# Substitutions in a nanobody directed at ribulose-phosphate 3-epimerase

The target was ribulose-phosphate 3-epimerase from Enorma, an enzyme of the pentose phosphate pathway. The site was a patch of loops and adjoining helix and strand residues, mixing charged side chains with small and nonpolar ones. All structures and changes in binding came from computation, not from experiment.

Target sequence, possibly a single domain: MLESVQIKPSLTSADQLELGSAIARISRADAIHLNITDGHFCPNLTFGPALIRAVKRRSPLPVEAHVMATNPETIVQWALDAGADAVIFPIESCTSPLRLANHIKSTGARAGIALSPGTSPSTIEYCIGHFDMVLIMGVEPGFGGQALMDTTYGKVSRIYELARNTNPQLDIAVDGGVNRGNIARLAACGARSFCAGSSVFGTESPNGAIDRLRALAMGR

Starting nanobody: QVQLQESGGGLVQAGGSLRLSCTVSGRTLSNVAMGWFRQAAGKGREFVAAMNWGNGNTYHTDSVKGRFTISKDSAKNTMYLQMNSLKPEDTAVYYCAHDRGGYLRLRESLVDNWGQGTQVTVSS

Predicted structure:
Amino acid sequence: MLESVQIKPSLTSADQLELGSAIARISRADAIHLNITDGHFCPNLTFGPALIRAVKRRSPLPVEAHVMATNPETIVQWALDAGADAVIFPIESCTSPLRLANHIKSTGARAGIALSPGTSPSTIEYCIGHFDMVLIMGVEPGFGGQALMDTTYGKVSRIYELARNTNPQLDIAVDGGVNRGNIARLAACGARSFCAGSSVFGTESPNGAIDRLRALAMGR
Amino acid sequence: QVQLQESGGGLVQAGGSLRLSCTVSGRTLSNVAMGWFRQAAGKGREFVAAMNWGNGNTYHTDSVKGRFTISKDSAKNTMYLQMNSLKPEDTAVYYCAHDRGGYLRLRESLVDNWGQGTQVTVSS
């Protein structure tokens, strides 16, 4: 059976005045990735629950909420109430990640945990079995358009090895700096979900870019 | 190429039980969502329950929570819906559904494979 590769465009990289048309142009995506930042966890303010609701009304695609907040439990609840199909929160700001993961899953949403570039995979060794997804940040959180850090490849491989026996179903995702030049190597390390911003919305054909990224990740 | 075949429907008195089965062929399931929808006469399909095949997480709509239980037998590649304490309102055609994304909050528009349906009729 071929492993499923998922391409999840980030709306932060779309024309912020034209989000409706941007969503229409990514119909071939596997999910829509929405960053929710609070200005404290990282130096940016981005989307909130109202946009999650709006996207859910406009698109049939699943919505993933990537919470980057210093009070993640509150923001996670807001994302769930707005209808997010998956919620990802940072290990760095969550004191009870097992409790929060179980809460997310109890609502039917997928639970994800994110690692900033400076955070070791060992920090989630004892909780990795409770998550549907690990999101490895390839860049410092807060802004798109940054180059993928070279340490990302090794971090993906380490997460793959940590999950091999305890959570073999784990979806390993990369966000930040994903492009045509690096996605195949990230997939070879064990990643299967890719959050792509400018590599999709910075092209003439976002759907064409999604198809190309997926093909490269699958070794085609 | 996932193919789904439901069975186990029938006529039952209110308060009774039925177990629906959905046999999956074409592929070994992994990190996908499998679920049940139902359609009463003259109404649209509504979500009933789902599970993630890989990790076993489940989700049930409020109207069936506590009465219906979704489960699987991986060796037989079969999903089940155990329906207890049946009510006339549960009368519907029940459909097995597959979604490759693994999301338990299934929406009809994203289901990539449907079964043929099996009739459940609950008499008062």

Residues were numbered sequentially along each chain, without an antibody numbering scheme. In the starting model, the nanobody's CDR3 lay across the target's Pro60 to Pro62, Asp85, Gly108 and Arg110, with CDR1 and CDR2 making further contacts. Each mutant was compared with the parent, the best design up to that point.

## 1. Position 110 of CDR3

Isoleucine in place of Leu110 left predicted binding about the same. The leucine had packed against the target's Leu61 and Pro62, whereas isoleucine only grazed Pro60 and Asp85. The nanobody's Asn57 also gained a hydrogen bond to the target's Asp132. Close packing here appeared dispensable, and the parent was retained.

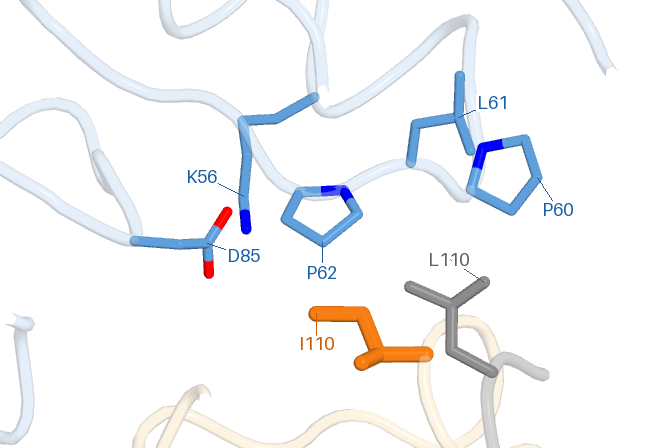
Isoleucine (orange) in place of Leu110 (gray), with target residues including Pro60, Leu61, Pro62 and Asp85 in blue. Here and below, any dashes link polar atoms that lie close in one sampled model; the text follows the consensus of the predictions, so the two can differ.

## 2. Position 101 of CDR3

Valine in place of Gly101 was predicted to weaken binding and was dropped. It kept the backbone hydrogen bond to the target's Arg110 and added packing on Gln6, while the nanobody's Asn31 settled against the target's Gln169. These contacts did not explain the loss. The loop may have needed a backbone shape that glycine adopts more readily than a branched residue.

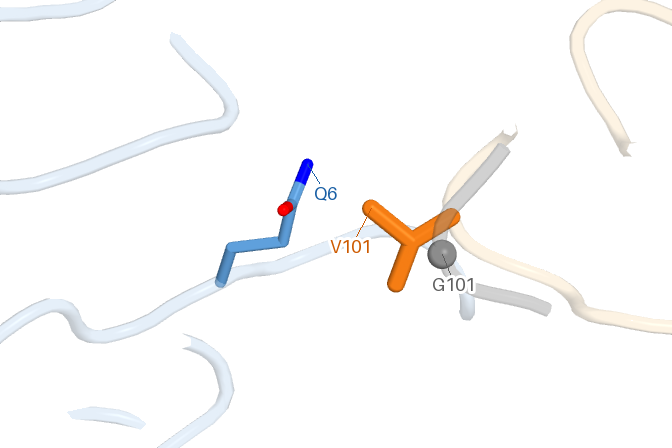
Valine in place of Gly101, beside the target's Gln6.

## 3. Position 59 of CDR2

With phenylalanine in place of Tyr59, the mutant matched the parent in silico and was not adopted. Both rings packed on the target's Thr107 and Gly108, suggesting that the hydroxyl contributed little. Elsewhere, the nanobody's Asn57 gained a hydrogen bond to the target's Asp132, and its Tyr103 lost one to Glu64.

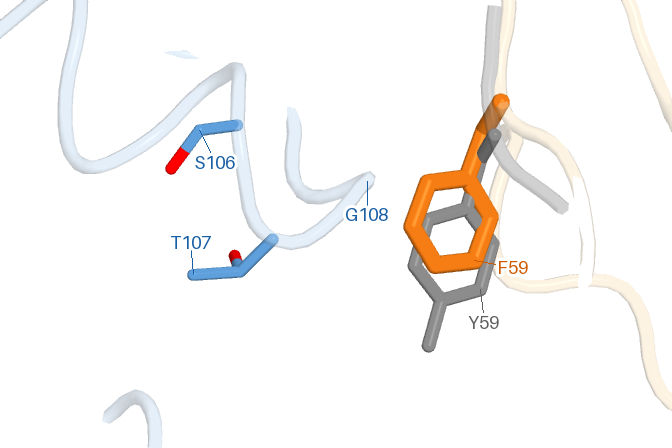
Phenylalanine in place of Tyr59, with the target's Ser106, Thr107 and Gly108.

## 4. Position 109 of CDR3

Glutamate in place of Ser109 produced a predicted gain, and this mutant became the parent. Serine had only brushed the target's Pro60, but glutamate packed against it. The nanobody's Arg27 also formed a salt bridge with the target's Glu3, while its Arg105 stopped packing on Gly108. The carboxylate may have helped by offsetting the positive charge of an arginine-rich loop lying near the target's Lys56.

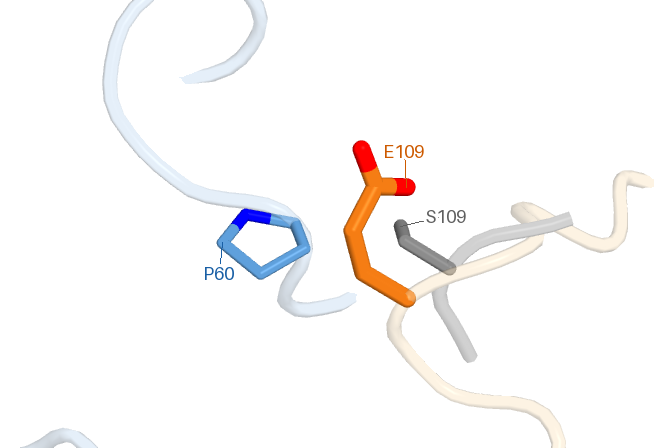
Glutamate in place of Ser109, next to the target's Pro60.

## 5. Position 31 of CDR1

The mutant with valine in place of Asn31 underperformed in silico and was set aside. Asparagine had lightly touched the target's Arg110, Gln169 and Asp171, while valine made no consistent contact. A nonpolar, branched side chain was probably a poor match for this polar edge of the site.

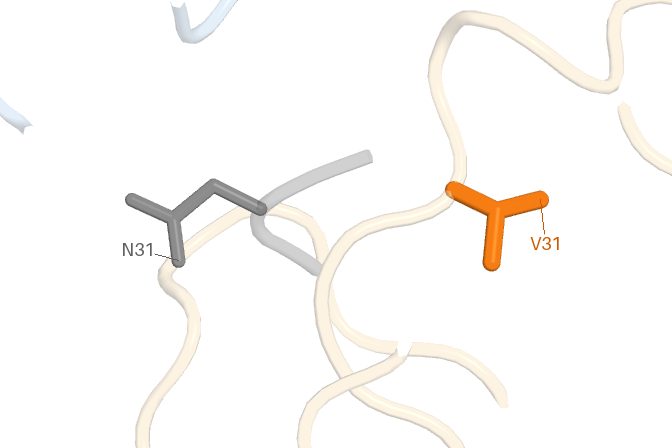
Valine in place of Asn31, with the parent laid onto the mutant's pose and no target residue close enough to be drawn.

## 6. Position 110 of CDR3

Asparagine in place of Leu110 had no clear effect on predicted binding, so the parent stood. Packing on the target's Pro60, Leu61 and Pro62 gave way to a hydrogen bond with the backbone of Pro60. The nanobody's Arg105 exchanged a hydrogen bond to the target's Thr107 for packing on Gly108 and Ala109. The position evidently accepted polar as well as nonpolar residues.

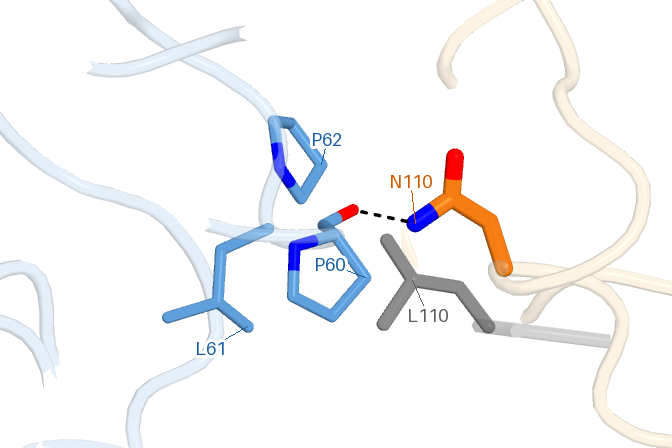
Asparagine in place of Leu110, with the target's Pro60, Leu61 and Pro62.

## 7. Position 109 of CDR3

Isoleucine in place of Glu109 was predicted to impair binding, and the glutamate stayed. Both residues packed on the target's Pro60, but in the mutant the nanobody's Arg105 lost its hydrogen bond to the backbone of the target's Ala84. Covering the proline was therefore unlikely to be enough. Glutamate's charge or unbranched reach may have set it apart from both serine and isoleucine.

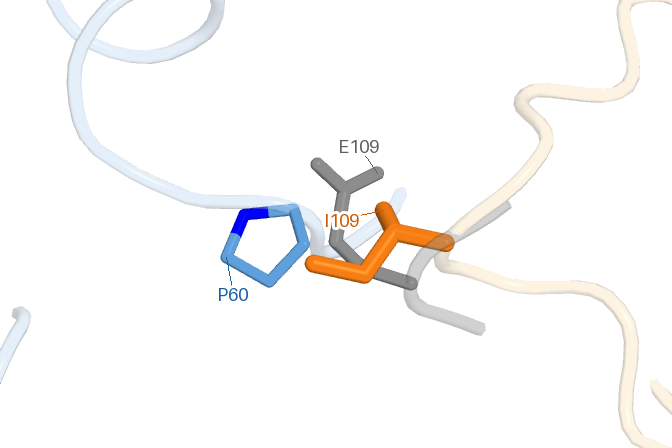
Isoleucine in place of Glu109, next to the target's Pro60.

## 8. Position 101 of CDR3

A large predicted loss came with proline in place of Gly101, which was discarded. The glycine had sat lightly against the target's Gln6 and Arg110. The mutant could not be placed reliably on the target, so its contacts were unknown. Proline restricts the backbone and lacks an amide hydrogen, and, together with valine, it pointed to a need for glycine's flexibility or small size.

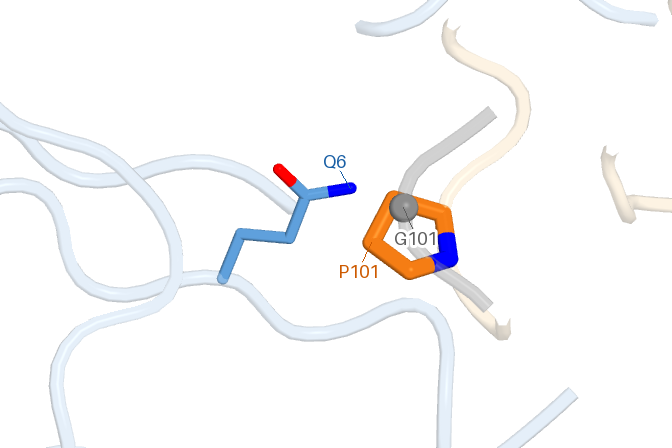
Proline in place of Gly101, laid onto the parent's pose near the target's Gln6.

## 9. Position 100 of CDR3

Serine in place of Arg100 neither strengthened nor weakened predicted binding appreciably, and it was not kept. Although the arginine had formed a salt bridge with the target's Asp30 in the starting model, in this parent it merely skimmed Gln6. Serine made no lasting contact, and the bridge between the nanobody's Arg27 and the target's Glu3 disappeared. Neither arginine seemed essential.

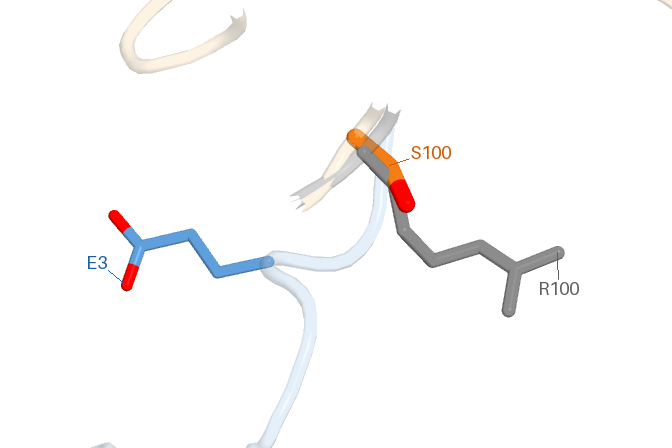
Serine in place of Arg100, with the target's Glu3.

## 10. Position 27 of CDR1

Lysine in place of Arg27 performed on a par with the parent in silico, which remained unchanged. Lysine kept the positive charge but lost the salt bridge to the target's Glu3 and found no other stable partner. The bridge was probably worth little, as is common for ion pairs exposed to water.

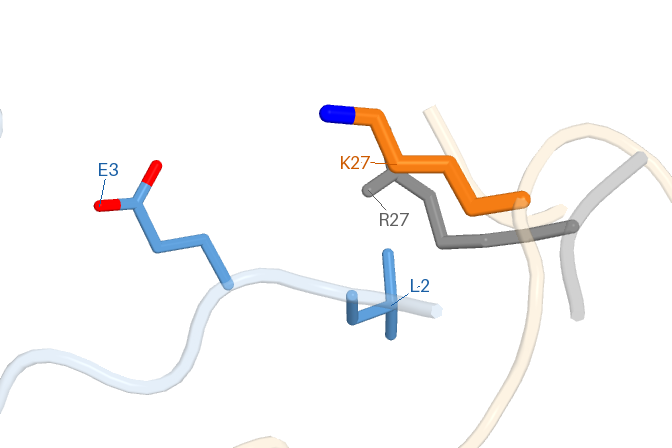
Lysine in place of Arg27, with the target's Leu2 and Glu3.

## 11. Position 99 of CDR3

Arginine in place of Asp99 was predicted to strengthen binding and was carried forward alongside Glu109. The aspartate had made no regular contact, and the arginine only just reached the target's Asp30. The nanobody's Tyr103 gained packing on the target's Ala31, while its Leu110 lost packing on Pro62 and its Arg27 lost the bridge to Glu3. Reversing the charge near the acidic Asp30 may have improved the electrostatic match, although a shift in the loop could also have contributed.

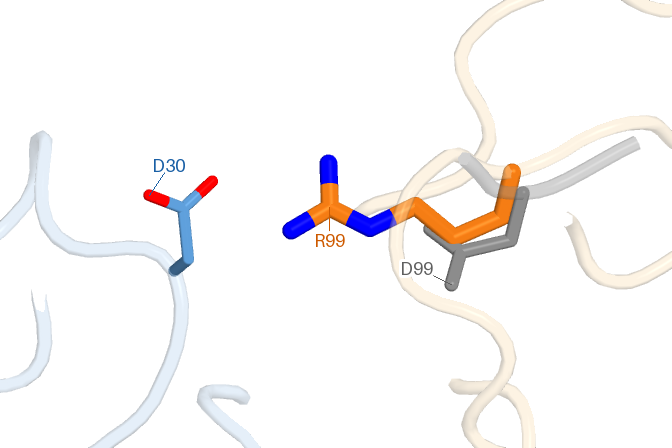
Arginine in place of Asp99, near the target's Asp30.

## 12. Position 102 of CDR3

With arginine in place of Gly102, the mutant underperformed by a wide margin in silico and was rejected. Glycine had made only slight contact with the target's Arg110. The new side chain packed on Arg110 and Asp171 and hydrogen-bonded to the backbone of Gln169, which also gained a bond from the nanobody's Asn31. However, it brought a positive charge close to that of the target's Arg110. Repulsion, crowding or lost flexibility probably outweighed the added contacts.

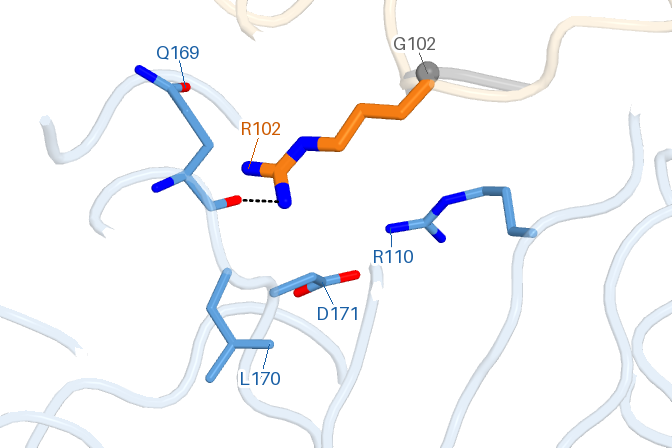
Arginine in place of Gly102, with the target's Arg110, Gln169, Leu170 and Asp171.

## 13. Position 107 of CDR3

Predicted binding was essentially unchanged by lysine in place of Arg107, and the parent was kept. Both residues packed on the target's Pro60 and held a positive charge near its Lys56, so the two seemed interchangeable. A new hydrogen bond from the nanobody's Asn31 to the backbone of the target's Gln169 brought no evident benefit.

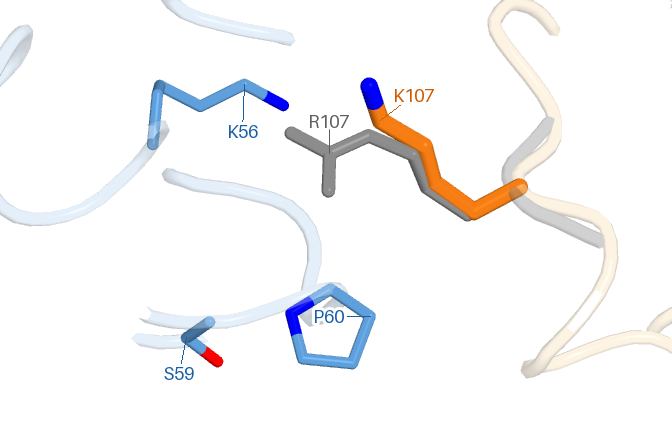
Lysine in place of Arg107, with the target's Lys56, Ser59 and Pro60.

## 14. Position 59 of CDR2

Histidine in place of Tyr59 gave neither a predicted gain nor a loss, and the tyrosine stayed. The smaller ring still packed on the target's Gly108 but no longer on Thr107. As with phenylalanine, a flat ring over the glycine appeared sufficient.

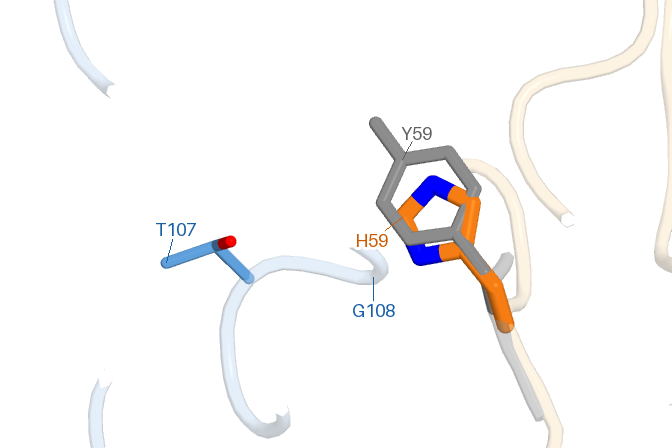
Histidine in place of Tyr59, with the target's Thr107 and Gly108.

## 15. Position 31 of CDR1

Serine in place of Asn31 was neutral in silico and did not displace the parent. Of the light contacts with the target's Arg110, Gln169 and Asp171, only that with Gln169 remained. Since valine had been unfavorable, polarity or an unbranched shape probably mattered more here than any particular contact.

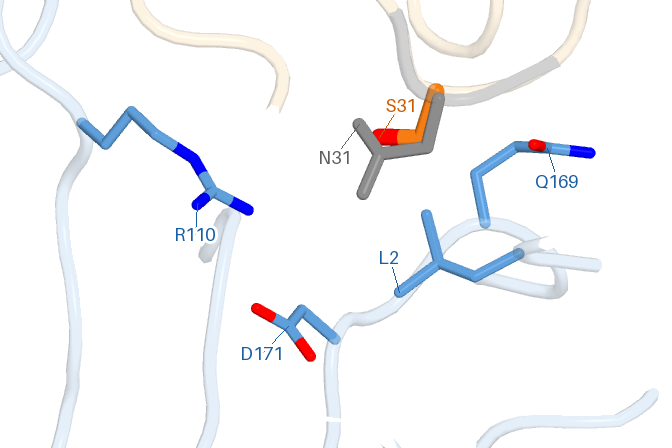
Serine in place of Asn31, with the target's Arg110, Gln169 and Asp171.

## The resulting design and the preferences of the site

The best design carried glutamate in place of Ser109 and arginine in place of Asp99. It far outperformed the starting nanobody in silico, and its interface was modelled with moderate confidence.

Final nanobody: QVQLQESGGGLVQAGGSLRLSCTVSGRTLSNVAMGWFRQAAGKGREFVAAMNWGNGNTYHTDSVKGRFTISKDSAKNTMYLQMNSLKPEDTAVYYCAHRRGGYLRLREELVDNWGQGTQVTVSS

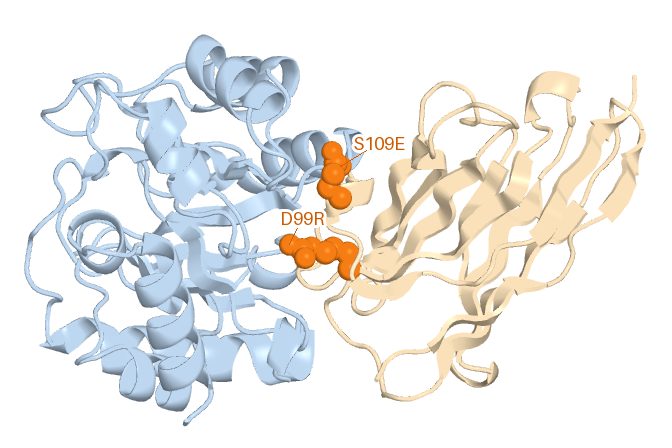
The final complex, with the target in pale blue, the nanobody in pale orange and the substituted side chains as orange spheres.

CDR3 carried most of the modelled interface. Its Tyr103 hydrogen-bonded to the target's Lys8 and Glu64 and packed on Ala31, Pro62, Asp85 and Arg110, while its Arg105 bonded to Ala84 and Thr107. In CDR2, Asn55 and Asn57 bonded to the target's Asp132. None of these four nanobody residues was varied, so their importance rested on contacts alone. The nanobody's Arg107, Glu109 and Leu110 gathered around the target's Pro60, and its Arg100 bridged to Asp30.

The predictions favored a nanobody with arginine at 99, near the target's Asp30, glutamate at 109, against its Pro60, and glycine at both 101 and 102. They supported a small polar residue at 31, accepted each aromatic ring tried at 59, and tolerated the substitutions made at 27, 100, 107 and 110. They argued against branched nonpolar residues at 31 and 109, valine at 101, and above all proline at 101 or arginine at 102, beside the target's Arg110.